The target was an outer membrane beta-barrel protein from Campylobacter lanienae, possibly a single domain of it. The site, a patch of strands and adjoining loops, mixed acidic side chains with hydrophobic ones. The binder was a 126-residue nanobody, numbered sequentially along its chain rather than by an antibody scheme.

Target sequence: MFKFKSTILILSLSTTFALANGYFIGFSGGLNHSSVNDDNNDLISDNNLLLSPKFGYQINNTHRYSISYEHGGKSSDSKSYDIELDRGVIANESVKYEFTSNKFLLGYDYTPLIWRNLRADIGVFAGYSFGKLNVEDGPTQDTSQAAPGYLDGFNYGAKLGALYEIGNRWDIEFGAKIMRTTYKSKDLDISFDIDGGKTHEVENNTFRLKQLDMGAYLGVSYRF

Starting nanobody: EVQLVESGGGLVQPGGSLRLSCAASGRTSSIFYMAWFRQAPGQEREFVAGINWSSGSTLYADSVRGRFTNSRDNSKNTLYLQMNSLRAEDTAVYYCAAFELRFRGGRLVPNPPRYWGQGTLVTVSS

Predicted complex (target, then binder):
Amino acid sequence: MFKFKSTILILSLSTTFALANGYFIGFSGGLNHSSVNDDNNDLISDNNLLLSPKFGYQINNTHRYSISYEHGGKSSDSKSYDIELDRGVIANESVKYEFTSNKFLLGYDYTPLIWRNLRADIGVFAGYSFGKLNVEDGPTQDTSQAAPGYLDGFNYGAKLGALYEIGNRWDIEFGAKIMRTTYKSKDLDISFDIDGGKTHEVENNTFRLKQLDMGAYLGVSYRF
Amino acid sequence: EVQLVESGGGLVQPGGSLRLSCAASGRTSSIFYMAWFRQAPGQEREFVAGINWSSGSTLYADSVRGRFTNSRDNSKNTLYLQMNSLRAEDTAVYYCAAFELRFRGGRLVPNPPRYWGQGTLVTVSS
């Protein structure tokens, strides 16, 4: 009986403390420009949408700590090449790449009051990205040598924006963000014959992909 | 490796028609372009007609434009050359060629590997 009352009091204090230092959930969308490069050669420069649910904990309305998931929608771009079939005979060929990504991020935001219901939002984040680079359209049915498929790598970035408080529990979030992803290098071995099969070569084709994202976001969050 | 087998060559009178076929087999999924070349006795091999394997876009040498038609059947991996209004100057061994897609990084190489058939003789004479 005495021990049972002490357990209830501890649980009540824990609940009261949680309410005082507020959890939050949020969701944002973004208009993004994504650049995907292989060793400084542009493969994609295109616009896409970002969708990002998040969950976190806010302290004194000034510090936010979060985990988030960010889906980067499809971006695509085409590259054209001139191929010499014979002396003076040129075929123009093109390859269309497509890229999507899913990122898992840890974030910190500093949200000082500007005035009234408006707070600044200065944030940094880092995490891990899972990307997929494929050929959407190319000169043949099998362009698997042109793209490494699935990739993964470290992501980091920053944001600058504002929170607009509505009532006691809602925030509208907006601003700009920039993100950088460095994917692990990935090798594809390519075998080919030269001189009608007299010479057999194996060439190691290494992809070193980097992604730069810059965009504007708009979202909402709810504080418990 | 890609293997190419031509057929349809033969003897025909001036003004006649022939249809050449080139069946591709082996690792054909990386072929992006196929073409016909010909070589008359004592002459250098020359480009006749080509086709982008995916889009079907065609390219013809000036000497055959309007008389020859290049076409493909991707389901059979077969290239066709319909030759109409044949002339004595068209007498040659006709070769099928296939061009293999090759990349370095994310970039298509400008001088891809190619494969040749054994050739089929076309003779145009009275």
């Amino acid at each position: 009986m005495f021990k049972f009352k002490s357990t209830i009091l501890i649980l009540s204090l824990s609940t009261t403390f949680a309410l005082a230092n507020g959890y939050f959930i949020g969701f944002s969308g973004g208009l993004n420009h994504s650049s995907v490069n292989d060793d400084n050669n542009d493969l994609i420069s295109d616009n896409n949408l970002l969708l990002s649910p998040k969950f976190g904990y806010q302290i004194n309305n000034t510090h936010r700590y979060s985990i988030s998931y960010e889906h980067g929608g499809k971006s695509s771009d085409s590259k054209s090449y001139d191929i010499e079939l014979d002396r003076g005979v040129i075929a123009n060929e093109s390859v269309k790449y497509e890229f999507t990504s899913n990122k898992f991020l840890l974030g910190y935001d500093y949200t000082p009051l500007i005035w009234r219901n408006l707070r600044a939002d200065i944030g940094v984040f880092a995490g891990y990205s899972f990307g997929k680079l494929n050929v959407e359209d190319g000169p043949t049915q099998d362009t698997s040598q042109a793209a490494p498929g699935y990739l993964d790598g470290f992501n980091y970035g920053a944001k600058l924006g504002a929170l607009y408080e509505i009532g006691n529990r809602w925030d509208i979030e907006f601003g700009a963000k920039i993100m950088r992803t460095t994917y692990k290098s990935k090798d594809l071995d390519i075998s080919f014959d030269i001189d009608g099969g007299k010479t057999h070569e194996v060439e190691n084709n290494t992809f070193r992909l980097k992604q730069l994202d810059m965009g504007a976001y708009l979202g909402v969050s709810y504080r418990f | 490796e890609v293997q190419l087998v031509e057929s349809g060559g033969g003897l025909v009178q001036p003004g006649g028609s022939l249809r050449l076929s080139c069946a591709a087999s082996g690792r054909t999924s990386s072929i992006f372009y196929m073409a016909w070349f010909r070589q008359a006795p004592g002459q250098e091999r020359e480009f006749v007609a080509g086709i982008n394997w995916s889009s079907g876009s065609t390219l013809y040498a000036d000497s055959v434009r309007g008389r020859f038609t290049n076409s493909r059947d991707n389901s059979k991996n077969t290239l066709y050359l319909q030759m109409n209004s044949l002339r004595a100057e068209d007498t040659a061994v006709y070769y099928c060629a296939a061009f293999e897609l090759r990349f370095r990084g994310g970039r298509l190489v400008p001088n891809p590997p190619r494969y040749w058939g054994q050739g089929t003789l076309v003779t145009v004479s009275s």

All structures and binding outcomes here were computed predictions, not experimental measurements. Every mutation was made in the nanobody, and each mutant was compared with the current lead, initially the starting design.

## Mutant 1

Per the model, Tyr33Val + Phe99Trp probably impaired recognition of the target severely. Tyr33 in CDR1 had rested against target Leu85 and Ala91, and Phe99 in CDR3 against the same leucine. Shrinking one side chain while enlarging the other may have spoiled this hydrophobic fit, but no reliable pose emerged to show how.

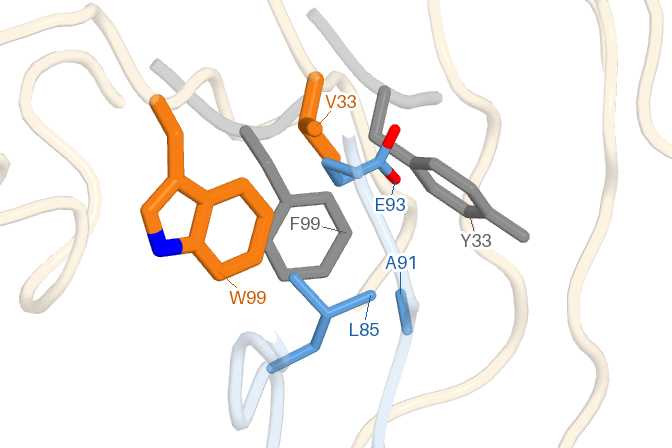
Tyr33Val + Phe99Trp near target Leu85, Ala91 and Glu93, with old side chains gray, new ones orange and target residues blue. Dashes in these pictures mark polar contacts in a single prediction; some don't hold up in repeat predictions, and the text doesn't count them.

## Mutant 2

On this prediction, Tyr33Gly + Phe99Trp would have made binding much weaker. Glycine removed the side chain at 33 altogether, and the pose was again uncertain. Because both mutants carried Trp99, the lost tyrosine and the larger ring remained equally plausible causes.

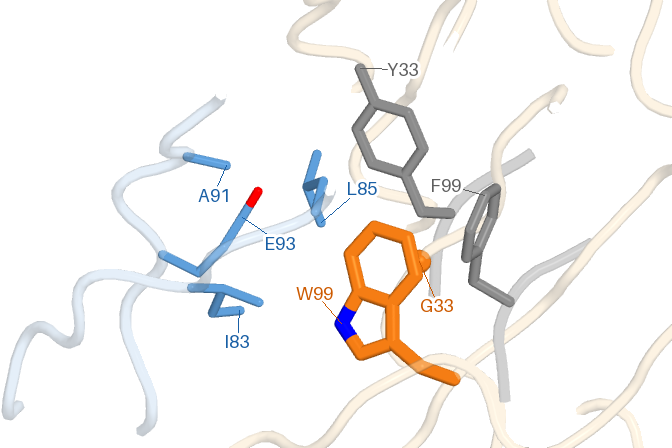
Tyr33Gly + Phe99Trp near target Ile83, Leu85, Ala91 and Glu93.

## Mutant 3

With Asn52Arg + Leu101Arg + Pro113Arg applied, predicted binding was enhanced, and this mutant became the current lead. In CDR2, the hydrogen bond from Asn52 to target Glu93 gave way to a salt bridge from Arg52. In CDR3, Leu101 had lain against target Pro139 and Thr140, whereas Arg101 paired with target Asp137. Pro113 had only grazed target Asp193, but Arg113 bridged to target Glu201.

The nanobody shifted, giving up a backbone hydrogen bond between its Ser29 and target Asp142. Long, positive side chains appeared to suit this acidic surface, though no single arginine could be credited.

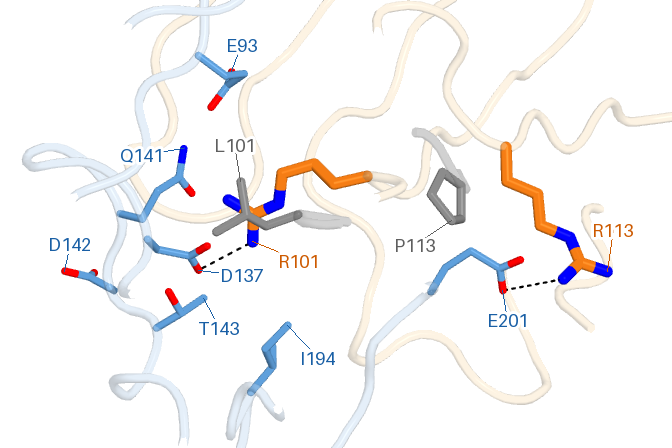
Leu101Arg and Pro113Arg amid target residues including Glu93, Asp137 and Glu201.

## Mutant 4

After Ser54Ala + Gly105Asn + Pro112Trp, the nanobody was predicted to bind far more loosely. In the current lead, Ser54 in CDR2 hydrogen-bonded to target Gln141. In CDR3, Gly105 paired backbones with target Asn204, and Pro112 sat against target Ile83 and Glu84. Removing a hydroxyl or adding bulk could each have been costly, and without a dependable pose the cause stayed open.

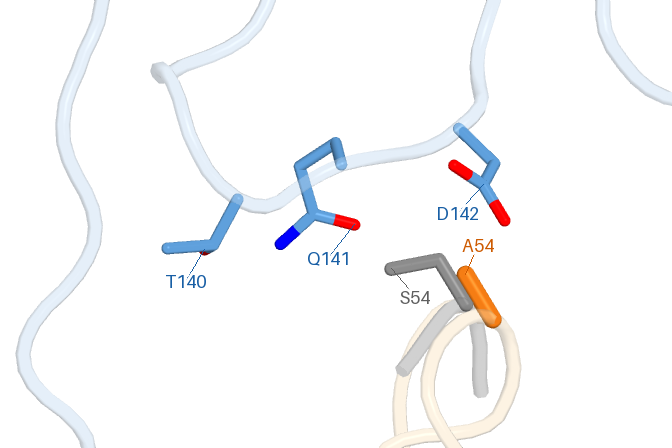
Ser54Ala, laid onto the earlier design's pose, beside target Thr140, Gln141 and Asp142.

## Mutant 5

Per the model, Arg102Tyr + Gly105Val probably impaired recognition greatly, and no trustworthy pose was found. Arg102 in CDR3 had formed a salt bridge with target Glu203, which neutral tyrosine could not reproduce. Branched valine may also have restricted the backbone where Gly105 met target Asn204.

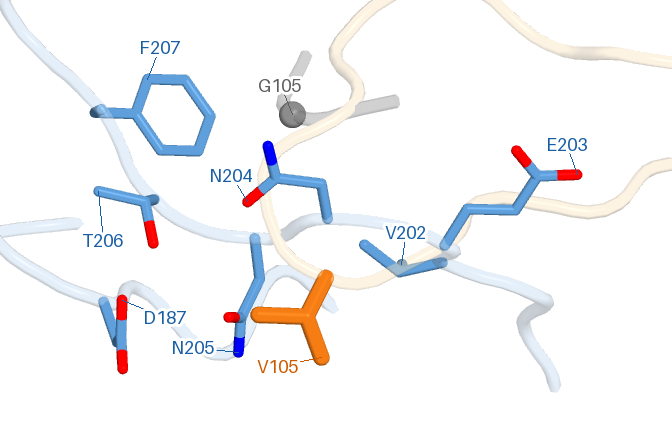
Gly105Val, laid onto the earlier design's pose, near target Glu203, Asn204 and Asn205.

## Mutant 6

On this prediction, Ser55Gly + Gly105Leu would have weakened binding considerably. Position 55 in CDR2 made no lasting contact before or after. The pose moved, and the backbone of Leu105 bonded to target Asn205, where that of Gly105 had bonded to Asn204. The contacts did not explain so large a loss, although CDR3 may have needed glycine's flexibility.

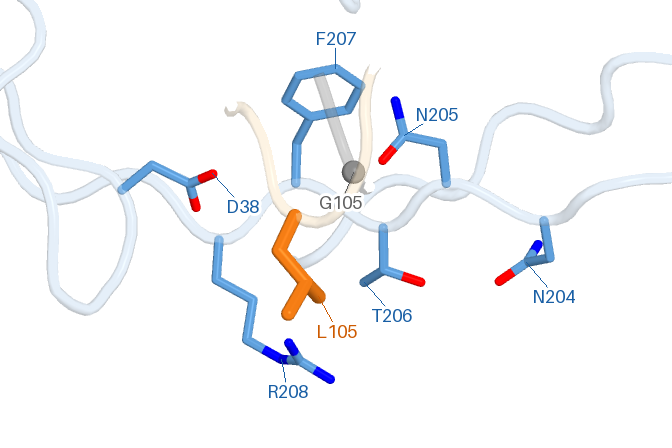
Gly105Leu near target Asp38, Asn204, Asn205 and Thr206.

## Mutant 7

With Ser30Ala + Arg52Asn + Phe103Leu applied, modelled binding was reduced. Ser30 in CDR1 had only brushed target Ile194 and Thr199, and alanine made no steady contact. Restoring Asn52 exchanged the salt bridge to target Glu93 for a hydrogen bond to the backbone of target Asn92. In CDR3, Phe103 had covered target Val95 and Phe192; in the shifted pose, Leu103 met target Ala146 and bonded through its backbone to target Asn205. Losing either the charge or the ring could have accounted for the decline.

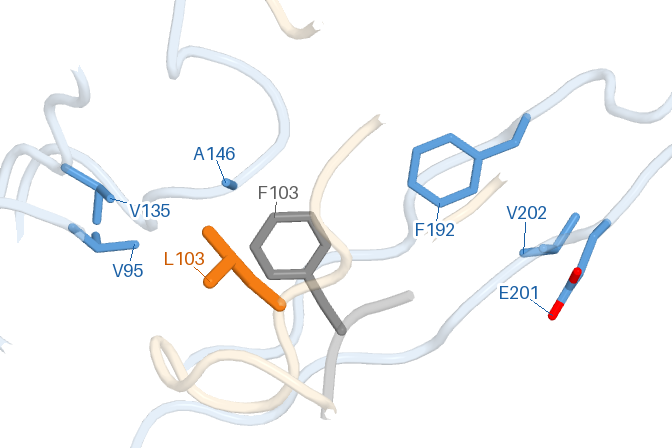
Phe103Leu near target Val95, Ala146 and Phe192.

## Mutant 8

After Gly105Asn + Leu108Pro, the nanobody was expected to bind more loosely. The pose changed, and Asn105 lost the backbone bond to target Asn204, merely skimming target Asp38 and Asn205. Leu108 in CDR3 had spanned target Tyr81, Ile83, Glu93 and Val95, but the shorter proline kept only Tyr81 and Val95. Both the lost bond and the reduced packing may have contributed.

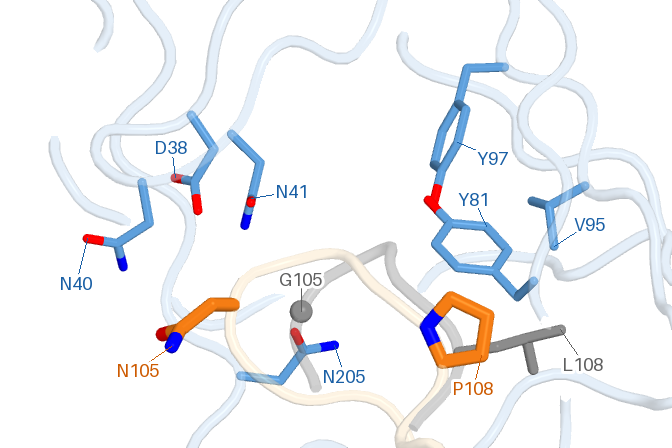
Gly105Asn + Leu108Pro near target Asp38, Tyr81, Val95 and Asn205.

## Mutant 9

Per the model, Ser55Asp + Val109Ser probably enhanced recognition greatly, and this mutant became the current lead, retaining the arginines of mutant 3. Position 55 still had no steady partner, and Ser109 in CDR3, like the valine, scarcely reached target Ile83. Direct contacts therefore did not explain the gain.

The pose did shift. Nanobody Glu1 settled against target Asp193, Phe32 reached target Leu85, and Arg52 added a bond to the backbone of target Asn92. Nanobody Glu100 no longer lay near the like-charged target Glu201. Arg113 now paired with target Glu203, and the Gly105 backbone with target Asn205. The mutations may have acted indirectly through loop shape.

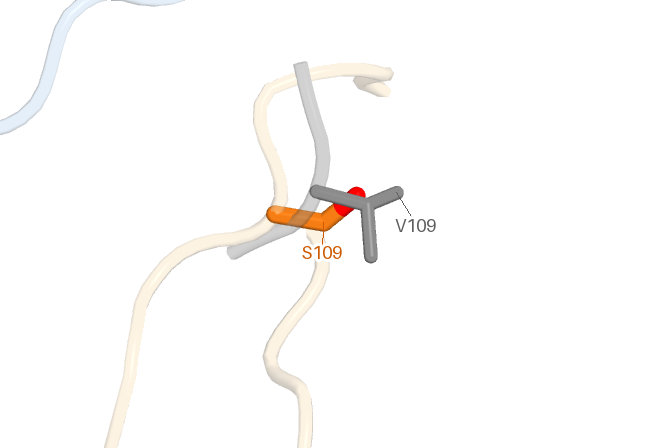
Val109Ser, with no target residue close enough to be drawn.

## Mutant 10

On this prediction, Phe32Tyr + Pro110Leu + Asn111Arg would have made binding far weaker. Phe32 in CDR1 had contacted target Ile83, Leu85 and Glu93. Tyrosine kept Glu93 but traded the aliphatic residues for target Pro139, perhaps because its hydroxyl suited them poorly. In CDR3, Leu110 preserved proline's backbone bond to target Glu84 and also met target Tyr81, while Arg111 lost asparagine's faint contact with Glu84. The nanobody shifted, and its Arg101 lost the salt bridge to target Asp137.

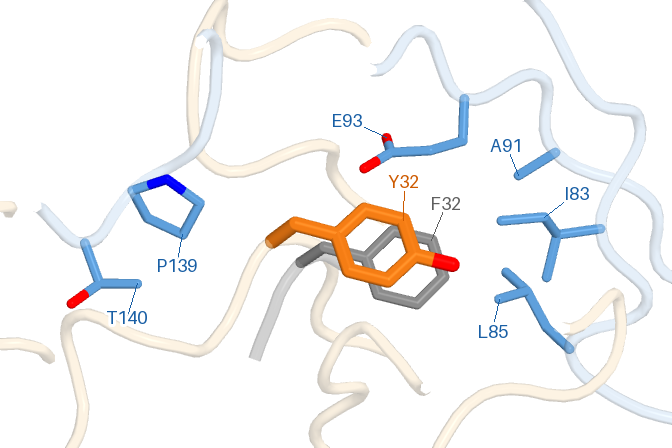
Phe32Tyr near target Ile83, Leu85, Glu93 and Pro139.

## Mutant 11

With Ser29His + Arg102Asn + Gly106Thr applied, predicted binding was diminished. Position 29 in CDR1 remained peripheral. Thr106 in CDR3 retained hydrogen bonds to target Asp38 and Tyr97 and added packing with target Leu43, Pro148 and Phe207. However, Asn102 lay against target Phe192 instead of bridging to target Glu203. Nanobody Arg113 also lost Glu203, and Gly105 lost its bond to target Asn205. These losses apparently outweighed the new packing.

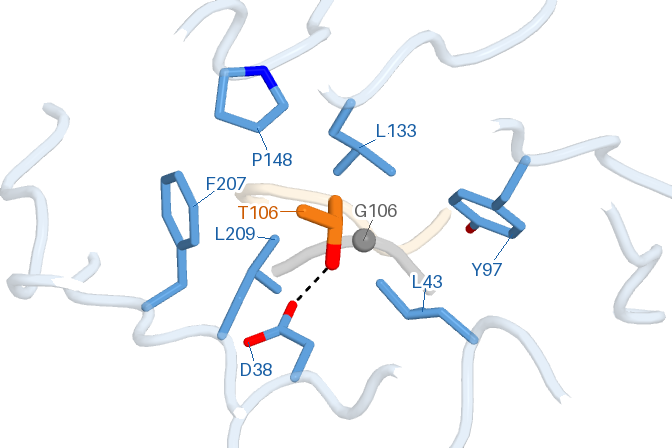
Gly106Thr among target Asp38, Leu43, Tyr97, Pro148 and Phe207.

## Mutant 12

After Gly105Ser + Arg114Tyr, the nanobody was predicted to bind much more loosely. Ser105 kept the backbone bond to target Asn205 and added a hydrogen bond to the backbone of target Thr206. Arg114 in CDR3 had hydrogen-bonded to the backbone of target Glu84 and Leu85, which tyrosine hardly touched. Loss of that anchor was a plausible cause, though a cost from replacing glycine could not be excluded.

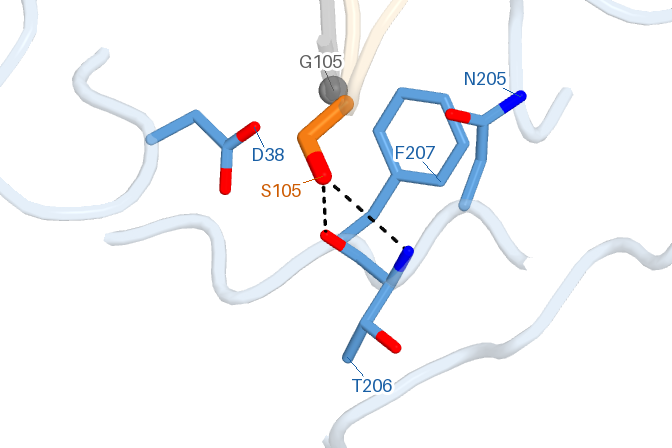
Gly105Ser near target Asp38, Asn205, Thr206 and Phe207.

## Mutant 13

Per the model, Arg102Tyr + Phe103Lys probably impaired recognition sharply, leaving no credible pose. Tyrosine again removed the charge that paired with target Glu203. Lysine replaced a ring that had lain against target Gln145 and Ala146, so its own charge may have been poorly placed to compensate.

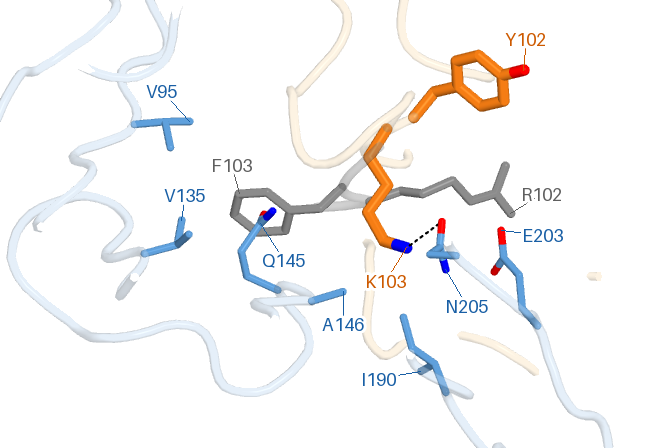
Arg102Tyr + Phe103Lys near target Gln145, Ala146 and Glu203.

## Mutant 14

On this prediction, Arg27Lys + Arg52Phe + Arg107Glu would have made binding much weaker. Arg27 in CDR1 had bridged to target Asp142, whereas lysine only grazed target Gln145. Phe52 lay against target Ala91 and Glu93 but lost arginine's salt bridge and hydrogen bond. Glu107 in CDR3 kept the packing on target Asn41 and Tyr81 and hydrogen-bonded to Asn41. The pose shifted, and the broken ion pairs and added negative charge plausibly counted against it.

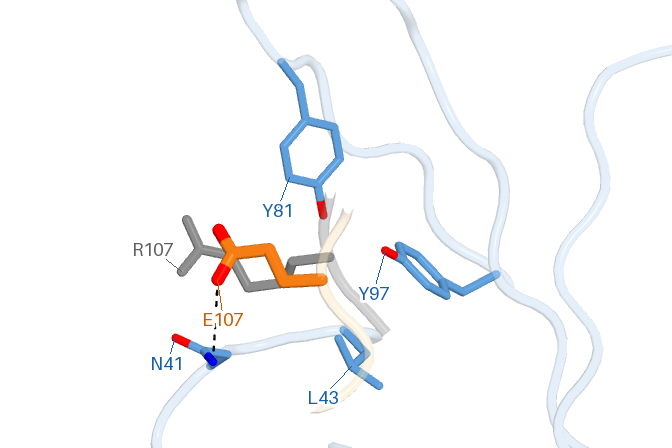
Arg107Glu near target Asn41, Leu43, Tyr81 and Tyr97.

## What the predictions favored

The best design was mutant 9, carrying Asn52Arg + Ser55Asp + Leu101Arg + Val109Ser + Pro113Arg. Its interface was confidently modelled, and it was predicted to bind far better than the starting nanobody.

Final nanobody: EVQLVESGGGLVQPGGSLRLSCAASGRTSSIFYMAWFRQAPGQEREFVAGIRWSDGSTLYADSVRGRFTNSRDNSKNTLYLQMNSLRAEDTAVYYCAAFERRFRGGRLSPNPRRYWGQGTLVTVSS

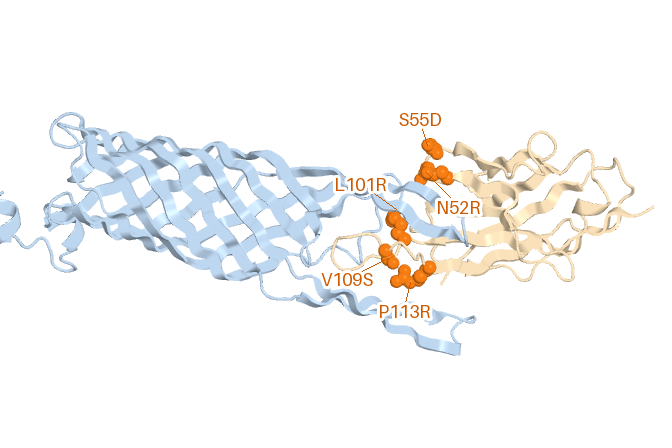
The final complex, with the target pale blue, the nanobody pale orange and side chains that differ from the start as orange spheres.

Because mutations always came in groups, the preferences at individual positions remained inferences. The predictions favored arginines facing the target's carboxylates: nanobody position 27 at target Asp142, 52 at Glu93, 101 at Asp137, and 102 and 113 at Glu203. Arg114 held the target backbone at Glu84 and Leu85.

They also favored keeping nanobody Phe32, Tyr33 and Phe99 around target Leu85, Phe103 against target Gln145 and Ala146, and Leu108 against target Tyr81 and Val95. Prolines 110 and 112 and glycines 105 and 106 supplied further CDR3 contacts, while Asp55 and Ser109 were best retained together despite lying at the margins.

The changes to avoid were removing the paired arginines, altering the aromatic cluster and replacing Gly105, where every substitution tried accompanied weaker predicted binding. Extra positive charge was not enough in itself; the predictions favored it where an acidic partner lay within reach and the hydrophobic packing around target Leu85 survived.